The target, the Bsl1637 protein from Bradyrhizobium: MTINTRNLRQITALRSQALEVLAANQARAADQSLSPADRQVATFDAEEAQAVLGILDSVKLNLGRRRQARSLHAYALF

The starting nanobody, numbered sequentially along its chain: QVQLVESGGGLVQPGRSLRLSCAASGYIIGFFRMAWYRQAPGKQRELVASIYLGGRTNYADSVKGRFTISRDNGKNTVYLQMNSLKPEDTAVYYCNVPSGDYWGQGTQVTVSS

A model of the two together, with the target as the first chain:
Amino acid sequence: MTINTRNLRQITALRSQALEVLAANQARAADQSLSPADRQVATFDAEEAQAVLGILDSVKLNLGRRRQARSLHAYALF
Amino acid sequence: QVQLVESGGGLVQPGRSLRLSCAASGYIIGFFRMAWYRQAPGKQRELVASIYLGGRTNYADSVKGRFTISRDNGKNTVYLQMNSLKPEDTAVYYCNVPSGDYWGQGTQVTVSS
């Protein structure tokens, strides 16, 4: 199986999206004008974005070392 | 730019079913929390169903056992299967993503004799 550059672009795009989700929800979690419930949801969404980033960084390292794209299956385990 | 397009609403009789779709573009849905909300005339928007990374779901008590949220990551689409519809389910239905205020135009569901 050859290395698929399309998977690297998809990983890069998803990483950028996760960074945007993280930044937005860290700001919302700190925003005292929001209700406690809304800040709790933002905290959860920020934490989930951080977990996604950790997974994507692990997948990117494996792809670089093994010259093989990692599939959607790695994300489904979480 | 993020676009969310809801579809599948309509006028149906009580006890019937509808399936709503939310097609996303400019946003990858499969790795983040997704939700359906609804808003009836003169009422506040309320959470109906959520789906999380890993596939765990959560539902409002008023729809539990009747509605099912799911997603197809290959089509970048979230679904709401609505069975045993009641007049109190009449509302505009919206999908929502974690990045704040990205809301679609909504799709109208009307349950009436």
């Amino acid at each position: 199986m050859t290395i698929n550059t399309r998977n690297l672009r998809q990983i890069t795009a998803l990483r950028s999206q996760a960074l945007e989700v993280l930044a937005a929800n860290q700001a919302r979690a700190a925003d005292q004008s929001l209700s406690p419930a809304d800040r709790q949801v933002a905290t959860f969404d920020a934490e989930e974005a951080q977990a996604v980033l950790g997974i994507l960084d692990s997948v990117k390292l494996n792809l670089g070392r093994r010259r093989q794209a990692r599939s959607l299956h790695a994300y489904a385990l979480f | 730019q993020v676009q969310l397009v809801e579809s599948g609403g309509g006028l149906v009789q009580p006890g019937r079913s509808l399936r709503l779709s939310c097609a996303a573009s400019g946003y990858i849905i499969g790795f983040f929390r997704m939700a359906w909300y609804r808003q009836a005339p003169g009422k506040q928007r309320e959470l109906v169903a959520s789906i999380y990374l890993g596939g765990r779901t959560n539902y409002a008590d008023s729809v539990k056992g009747r509605f099912t949220i799911s997603r197809d990551n290959g089509k970048n689409t979230v679904y709401l299967q609505m069975n045993s519809l009641k007049p109190e389910d009449t509302a505009v239905y919206y999908c929502n993503v974690p990045s704040g205020d990205y809301w679609g135009q909504g799709t109208q569901v009307t349950v009436s004799s």

The site was mainly helical. It offered a nonpolar patch formed by Ala13, Leu14, Ala18, Val21, Ala49 and Val52, together with Phe44, the amides Gln17 and Asn25, and the acids Glu20, Asp45 and Glu48. All structures and effects described here were computed, with each predicted complex judged at its interface, and none was measured.

The first mutant had tyrosine in place of Phe31 in CDR1, which touched target Leu14 and Val52, and arginine in place of Leu53 in CDR2, which lay against target Glu48. Predicted affinity rose, and this became the current lead. Tyr31 kept Leu14, the binder's Phe32 picked up Val52, and Arg53 formed a salt bridge with Glu48. Pairing that acid with a positive charge probably helped, although neither substitution was tested alone.

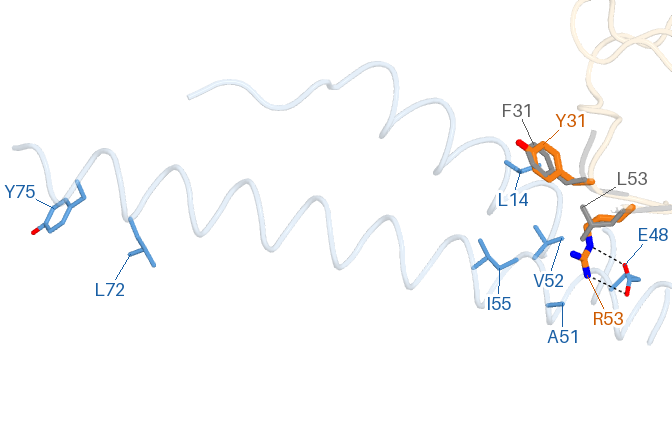
Tyr31 and Arg53 near target Leu14, Glu48 and Val52, with old side chains gray, new ones orange and target residues blue. These views use one predicted model apiece and draw its polar contacts as dashes; some don't hold up in repeat predictions, and the text doesn't count them.

Next came asparagine in place of Ile28, a CDR1 residue that packed on target Ala13 and Leu14 and hydrogen-bonded to Gln17 through the backbone. Predicted affinity fell. The backbone bond survived but the packing did not, suggesting that a polar amide suited this nonpolar surface poorly.

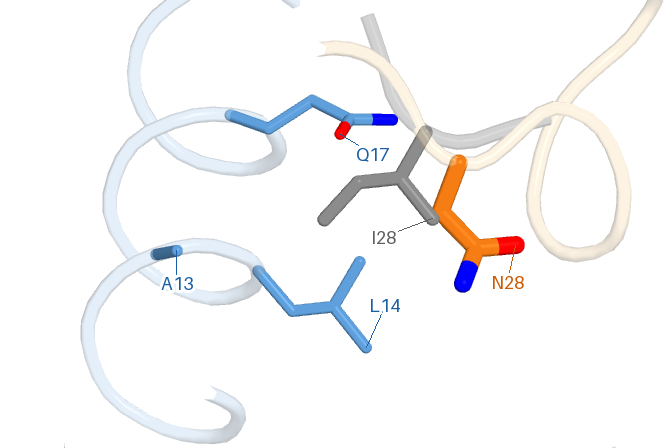
Asparagine at position 28, with target Ala13, Leu14 and Gln17.

Leucine in place of Arg33 in CDR1 was combined with isoleucine in place of Arg53. The arginines had formed salt bridges with target Asp45 and Glu48, respectively. The mutant came out far behind in the prediction, with no reliable binding mode. Both acids had presumably lost their charged partners.

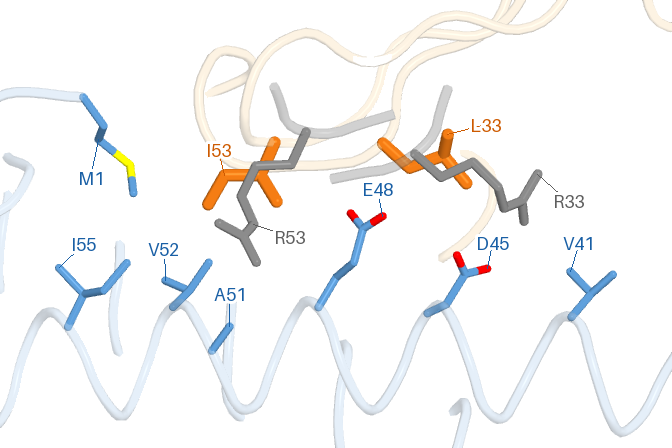
Leu33 and Ile53, with target Asp45 and Glu48.

Another mutant carried tyrosine in place of Phe32, whose ring nestled among target Leu14, Gln17, Ala18, Val21, Ala49 and Val52. Predicted affinity dropped sharply. Tyr32 retained only Val21, Ala49 and Val52, probably because its hydroxyl was hard to accommodate in such a hydrophobic pocket.

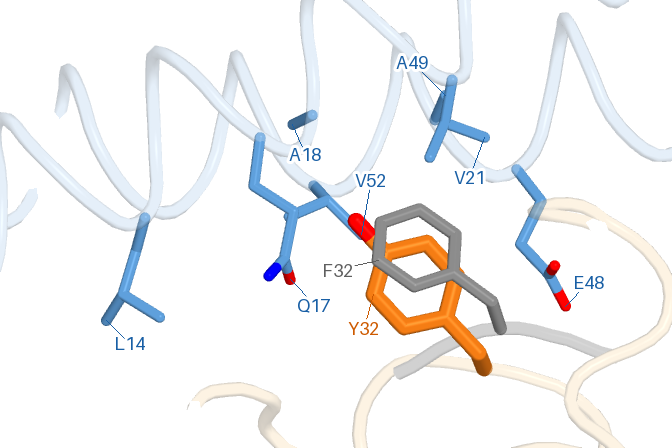
Tyrosine at position 32, among target Leu14, Ala18, Val21 and Val52.

Methionine in place of Tyr27, a CDR1 residue resting on target Gln17, accompanied tyrosine in place of Arg53, the partner of Glu48. The pair was expected to hurt badly. No dependable complex emerged, and the loss of the ring could not be separated from that of the charge.

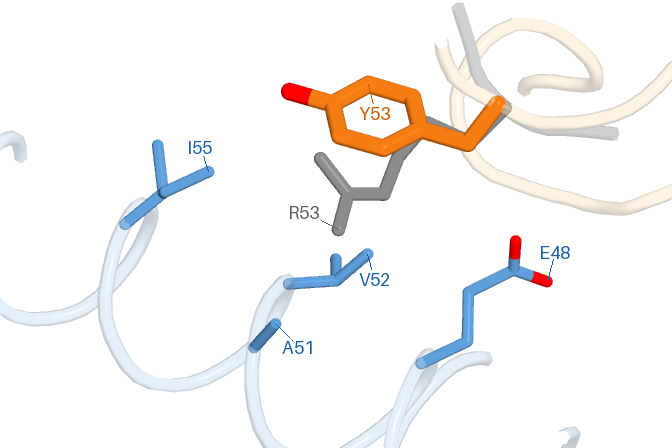
Tyrosine at position 53, near target Glu48 and Val52.

Tyrosine was then put in place of Ile28, beside target Ala13 and Leu14, and glycine in place of Asp101, a CDR3 residue with no steady contact. This mutant underperformed in silico. The nanobody shifted, and Tyr28 kept Leu14 but lost Ala13 and the backbone bond to Gln17. The ring may have fitted awkwardly, though the glycine could also have contributed.

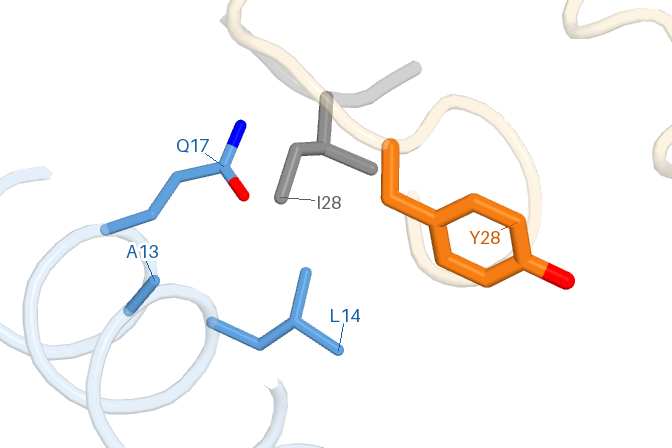
Tyrosine at position 28, with target Ala13, Leu14 and Gln17.

Histidine in place of Tyr31, which touched target Leu14, came with isoleucine in place of Arg33, which paired with Asp45. Predicted affinity was much lower, and the nanobody could not be placed with confidence. Removing the charge opposite Asp45 was a plausible cause, but histidine's effect was not isolated.

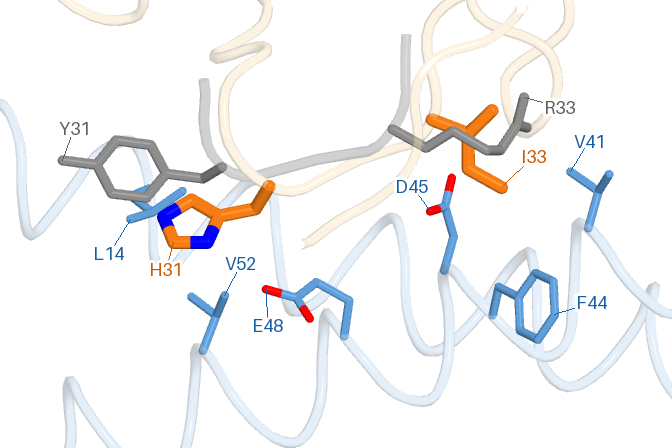
His31 and Ile33, with target Leu14, Phe44 and Asp45.

The next mutant had threonine in place of Arg53, opposite target Glu48, and serine in place of the non-contacting Asp101. It came out behind in the prediction. In a shifted complex, Thr53 hydrogen-bonded to Glu48, while Ser101 grazed target Glu20 and the binder's Tyr102 hydrogen-bonded to it. These neutral contacts apparently did not make up for the salt bridge.

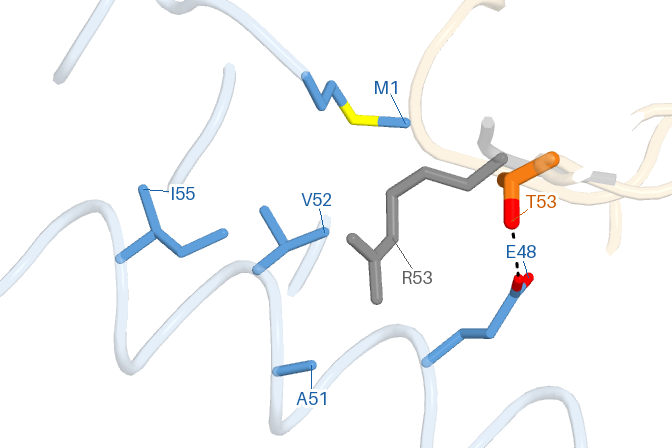
Threonine at position 53, near target Glu48 and Ala51.

Threonine in place of Tyr27, on target Gln17, was paired with valine in place of Phe32, in the pocket. Predicted affinity fell steeply, leaving no credible binding mode. Two short side chains probably could not cover the surface that the rings had occupied.

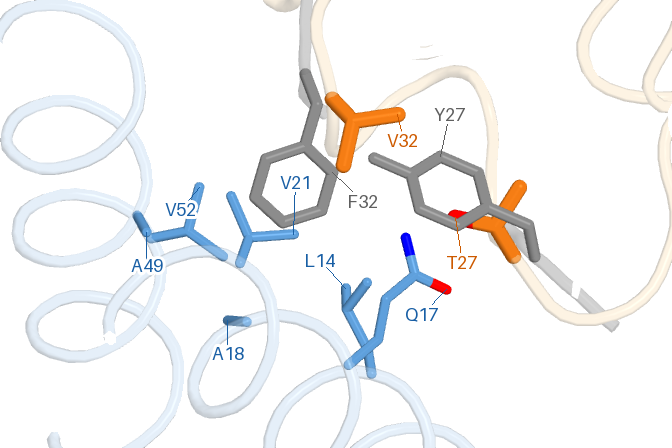
Thr27 and Val32 laid onto the current lead's pose, with target Leu14, Gln17 and Val21.

Methionine in place of the pocket residue Phe32 was tried with serine in place of Arg53, the partner of target Glu48. The mutant underperformed severely in silico, and its position on the target was uncertain. Losing the rigid ring, the charge or both could have been responsible.

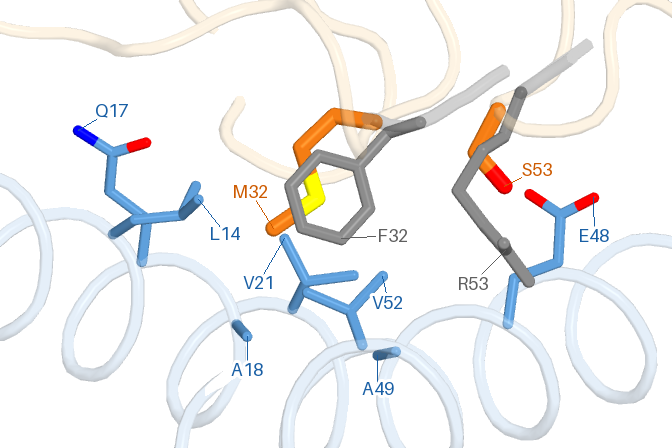
Met32 and Ser53, with target Val21, Glu48 and Val52.

Serine in place of Ile28, on target Ala13 and Leu14, then joined threonine in place of Arg53, at Glu48. Predicted affinity was far lower. Ser28 kept only the backbone bond to Gln17, and Thr53 hydrogen-bonded to Glu48. The binder's Tyr102 again reached target Glu20, but this seemingly could not offset the lost packing and charge.

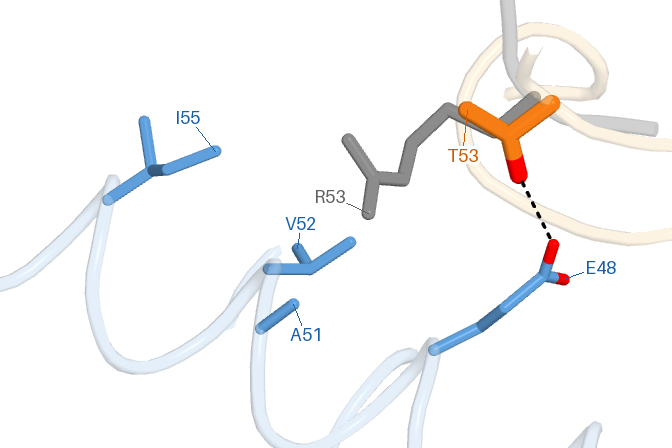
Threonine at position 53, with target Glu48 and Val52.

Threonine in place of Ile28, on target Ala13 and Leu14, was combined with tryptophan in place of Phe32, in the pocket. Predicted affinity was about the same, so the current lead stayed. The nanobody shifted and Thr28 lost its packing, but Trp32 kept the pocket contacts and added a hydrogen bond to target Gln17. The binder's Arg53 also reached target Phe78. Gains may have balanced losses, and the pocket evidently had room for a larger ring.

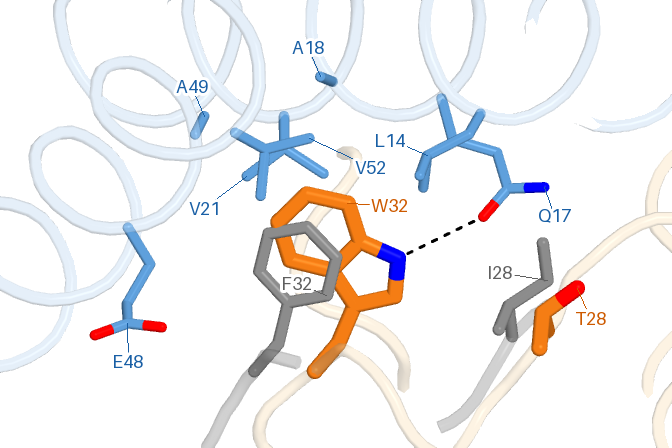
Thr28 and Trp32, with target Leu14, Gln17, Val21 and Val52.

Isoleucine was put in place of Tyr31, which touched target Leu14. The mutant drew roughly level in the prediction and was not carried forward. Ile31 packed on target Leu14, Val52 and Phe78, suggesting that this position did not require an aromatic ring.

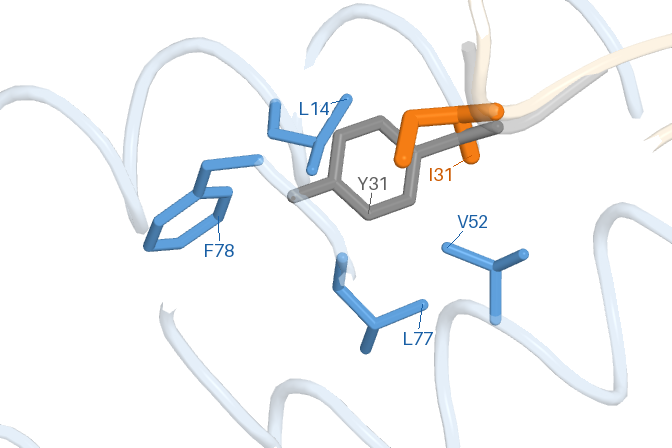
Isoleucine at position 31, with target Leu14, Val52 and Phe78.

Lysine in place of Arg33, the partner of target Asp45, came with asparagine in place of Ser99, a CDR3 residue that brushed Val21. Predicted affinity fell greatly, and no trustworthy complex formed. Since lysine preserved the charge, arginine's reach and flat guanidinium group may have mattered, unless the asparagine was at fault.

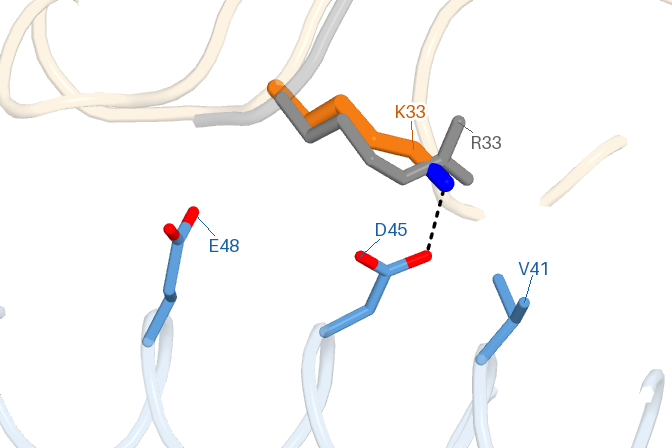
Lysine at position 33, with target Val41, Asp45 and Glu48.

Phenylalanine in place of Tyr27, on target Gln17, accompanied glutamine in place of Tyr52, a CDR2 residue on target Phe44. The mutant finished far behind in the prediction, without a well-defined placement. Losing the aromatic packing on Phe44 seemed the more drastic change, but the missing hydroxyl at position 27 could not be excluded.

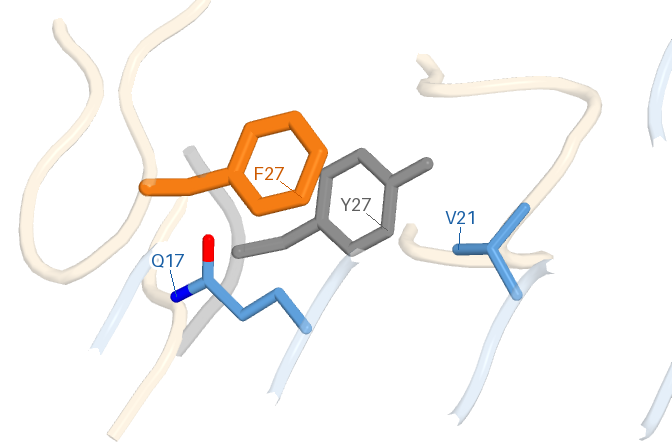
Phenylalanine at position 27, with target Gln17 and Val21.

Arginine in place of Gly30, a CDR1 residue without steady contact, was paired with aspartate in place of Arg33, opposite target Asp45. These substitutions were expected to hurt greatly, and no convincing complex was found. Asp33 would probably have repelled Asp45, while Arg30 may have disturbed the loop.

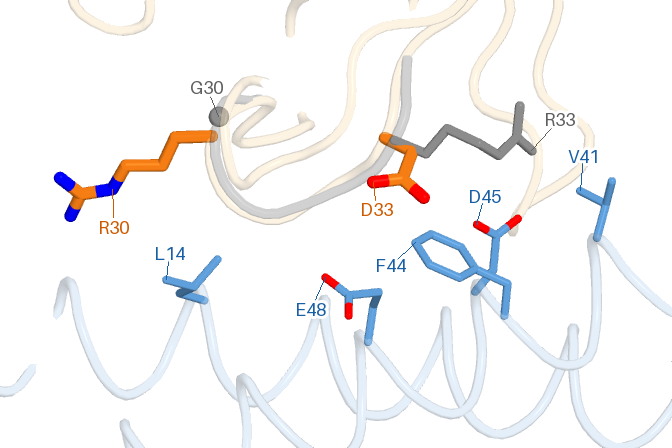
Arg30 and Asp33 laid onto the current lead's pose, with target Leu14, Asp45 and Glu48.

Arginine was then put in place of Gly100, a CDR3 residue with no steady target contact. Predicted affinity rose markedly, and this mutant became the current lead. Arg100 packed on target Glu20 and Val21 and formed a salt bridge with Glu20. The binder's Ser99 took over from Pro98 in packing on target Asp45 and making a backbone hydrogen bond to Asn25. Arginine probably suited the spot because its aliphatic stem could cover the valine while its charged tip met a previously unpaired acid.

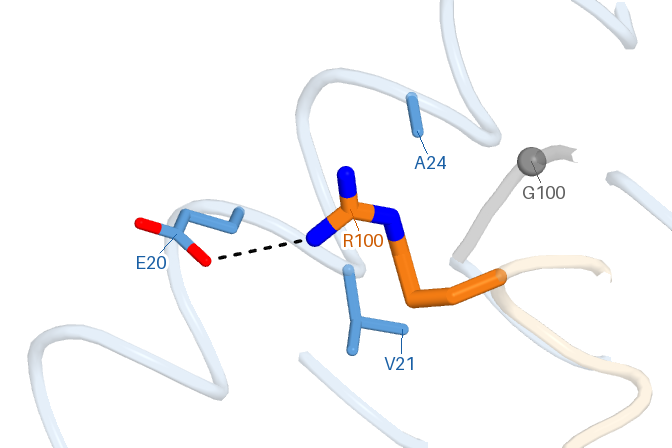
Arginine at position 100, with target Glu20, Val21 and Ala24.

This was the best design overall. Carrying Tyr31, Arg53 and Arg100, it had a confidently modelled interface and far outperformed the starting nanobody in silico.

Its sequence: QVQLVESGGGLVQPGRSLRLSCAASGYIIGYFRMAWYRQAPGKQRELVASIYRGGRTNYADSVKGRFTISRDNGKNTVYLQMNSLKPEDTAVYYCNVPSRDYWGQGTQVTVSS

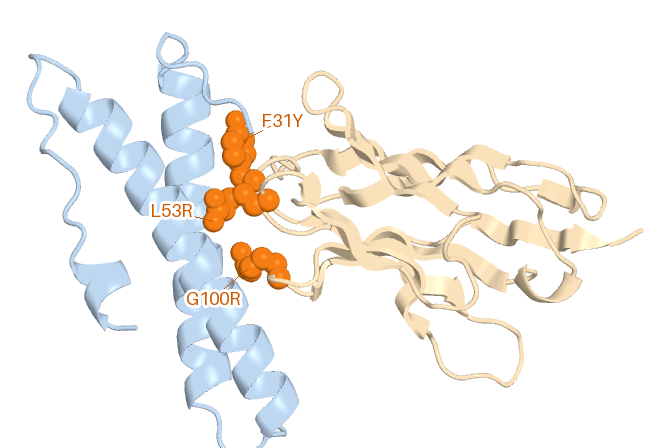
The final complex, with the target pale blue, the binder pale orange and side chains that differ from the start as orange spheres.

Taken together, the predictions favored a hydrophobic core flanked by arginines, with binder positions 33, 53 and 100 facing target Asp45, Glu48 and Glu20. Of these, only the benefit of Arg100 was shown by a single substitution. The pocket wanted phenylalanine at binder position 32, with tryptophan a possible alternative. Position 28 favored isoleucine against target Ala13 and Leu14, and position 31 accepted tyrosine or isoleucine. The binder's Tyr27 and Tyr52, on target Gln17 and Phe44, seemed worth keeping, although they were changed only alongside other substitutions. The predictions argued against tyrosine in the pocket, small polar residues at position 28, and any of the tested replacements for the arginines facing the target's acids.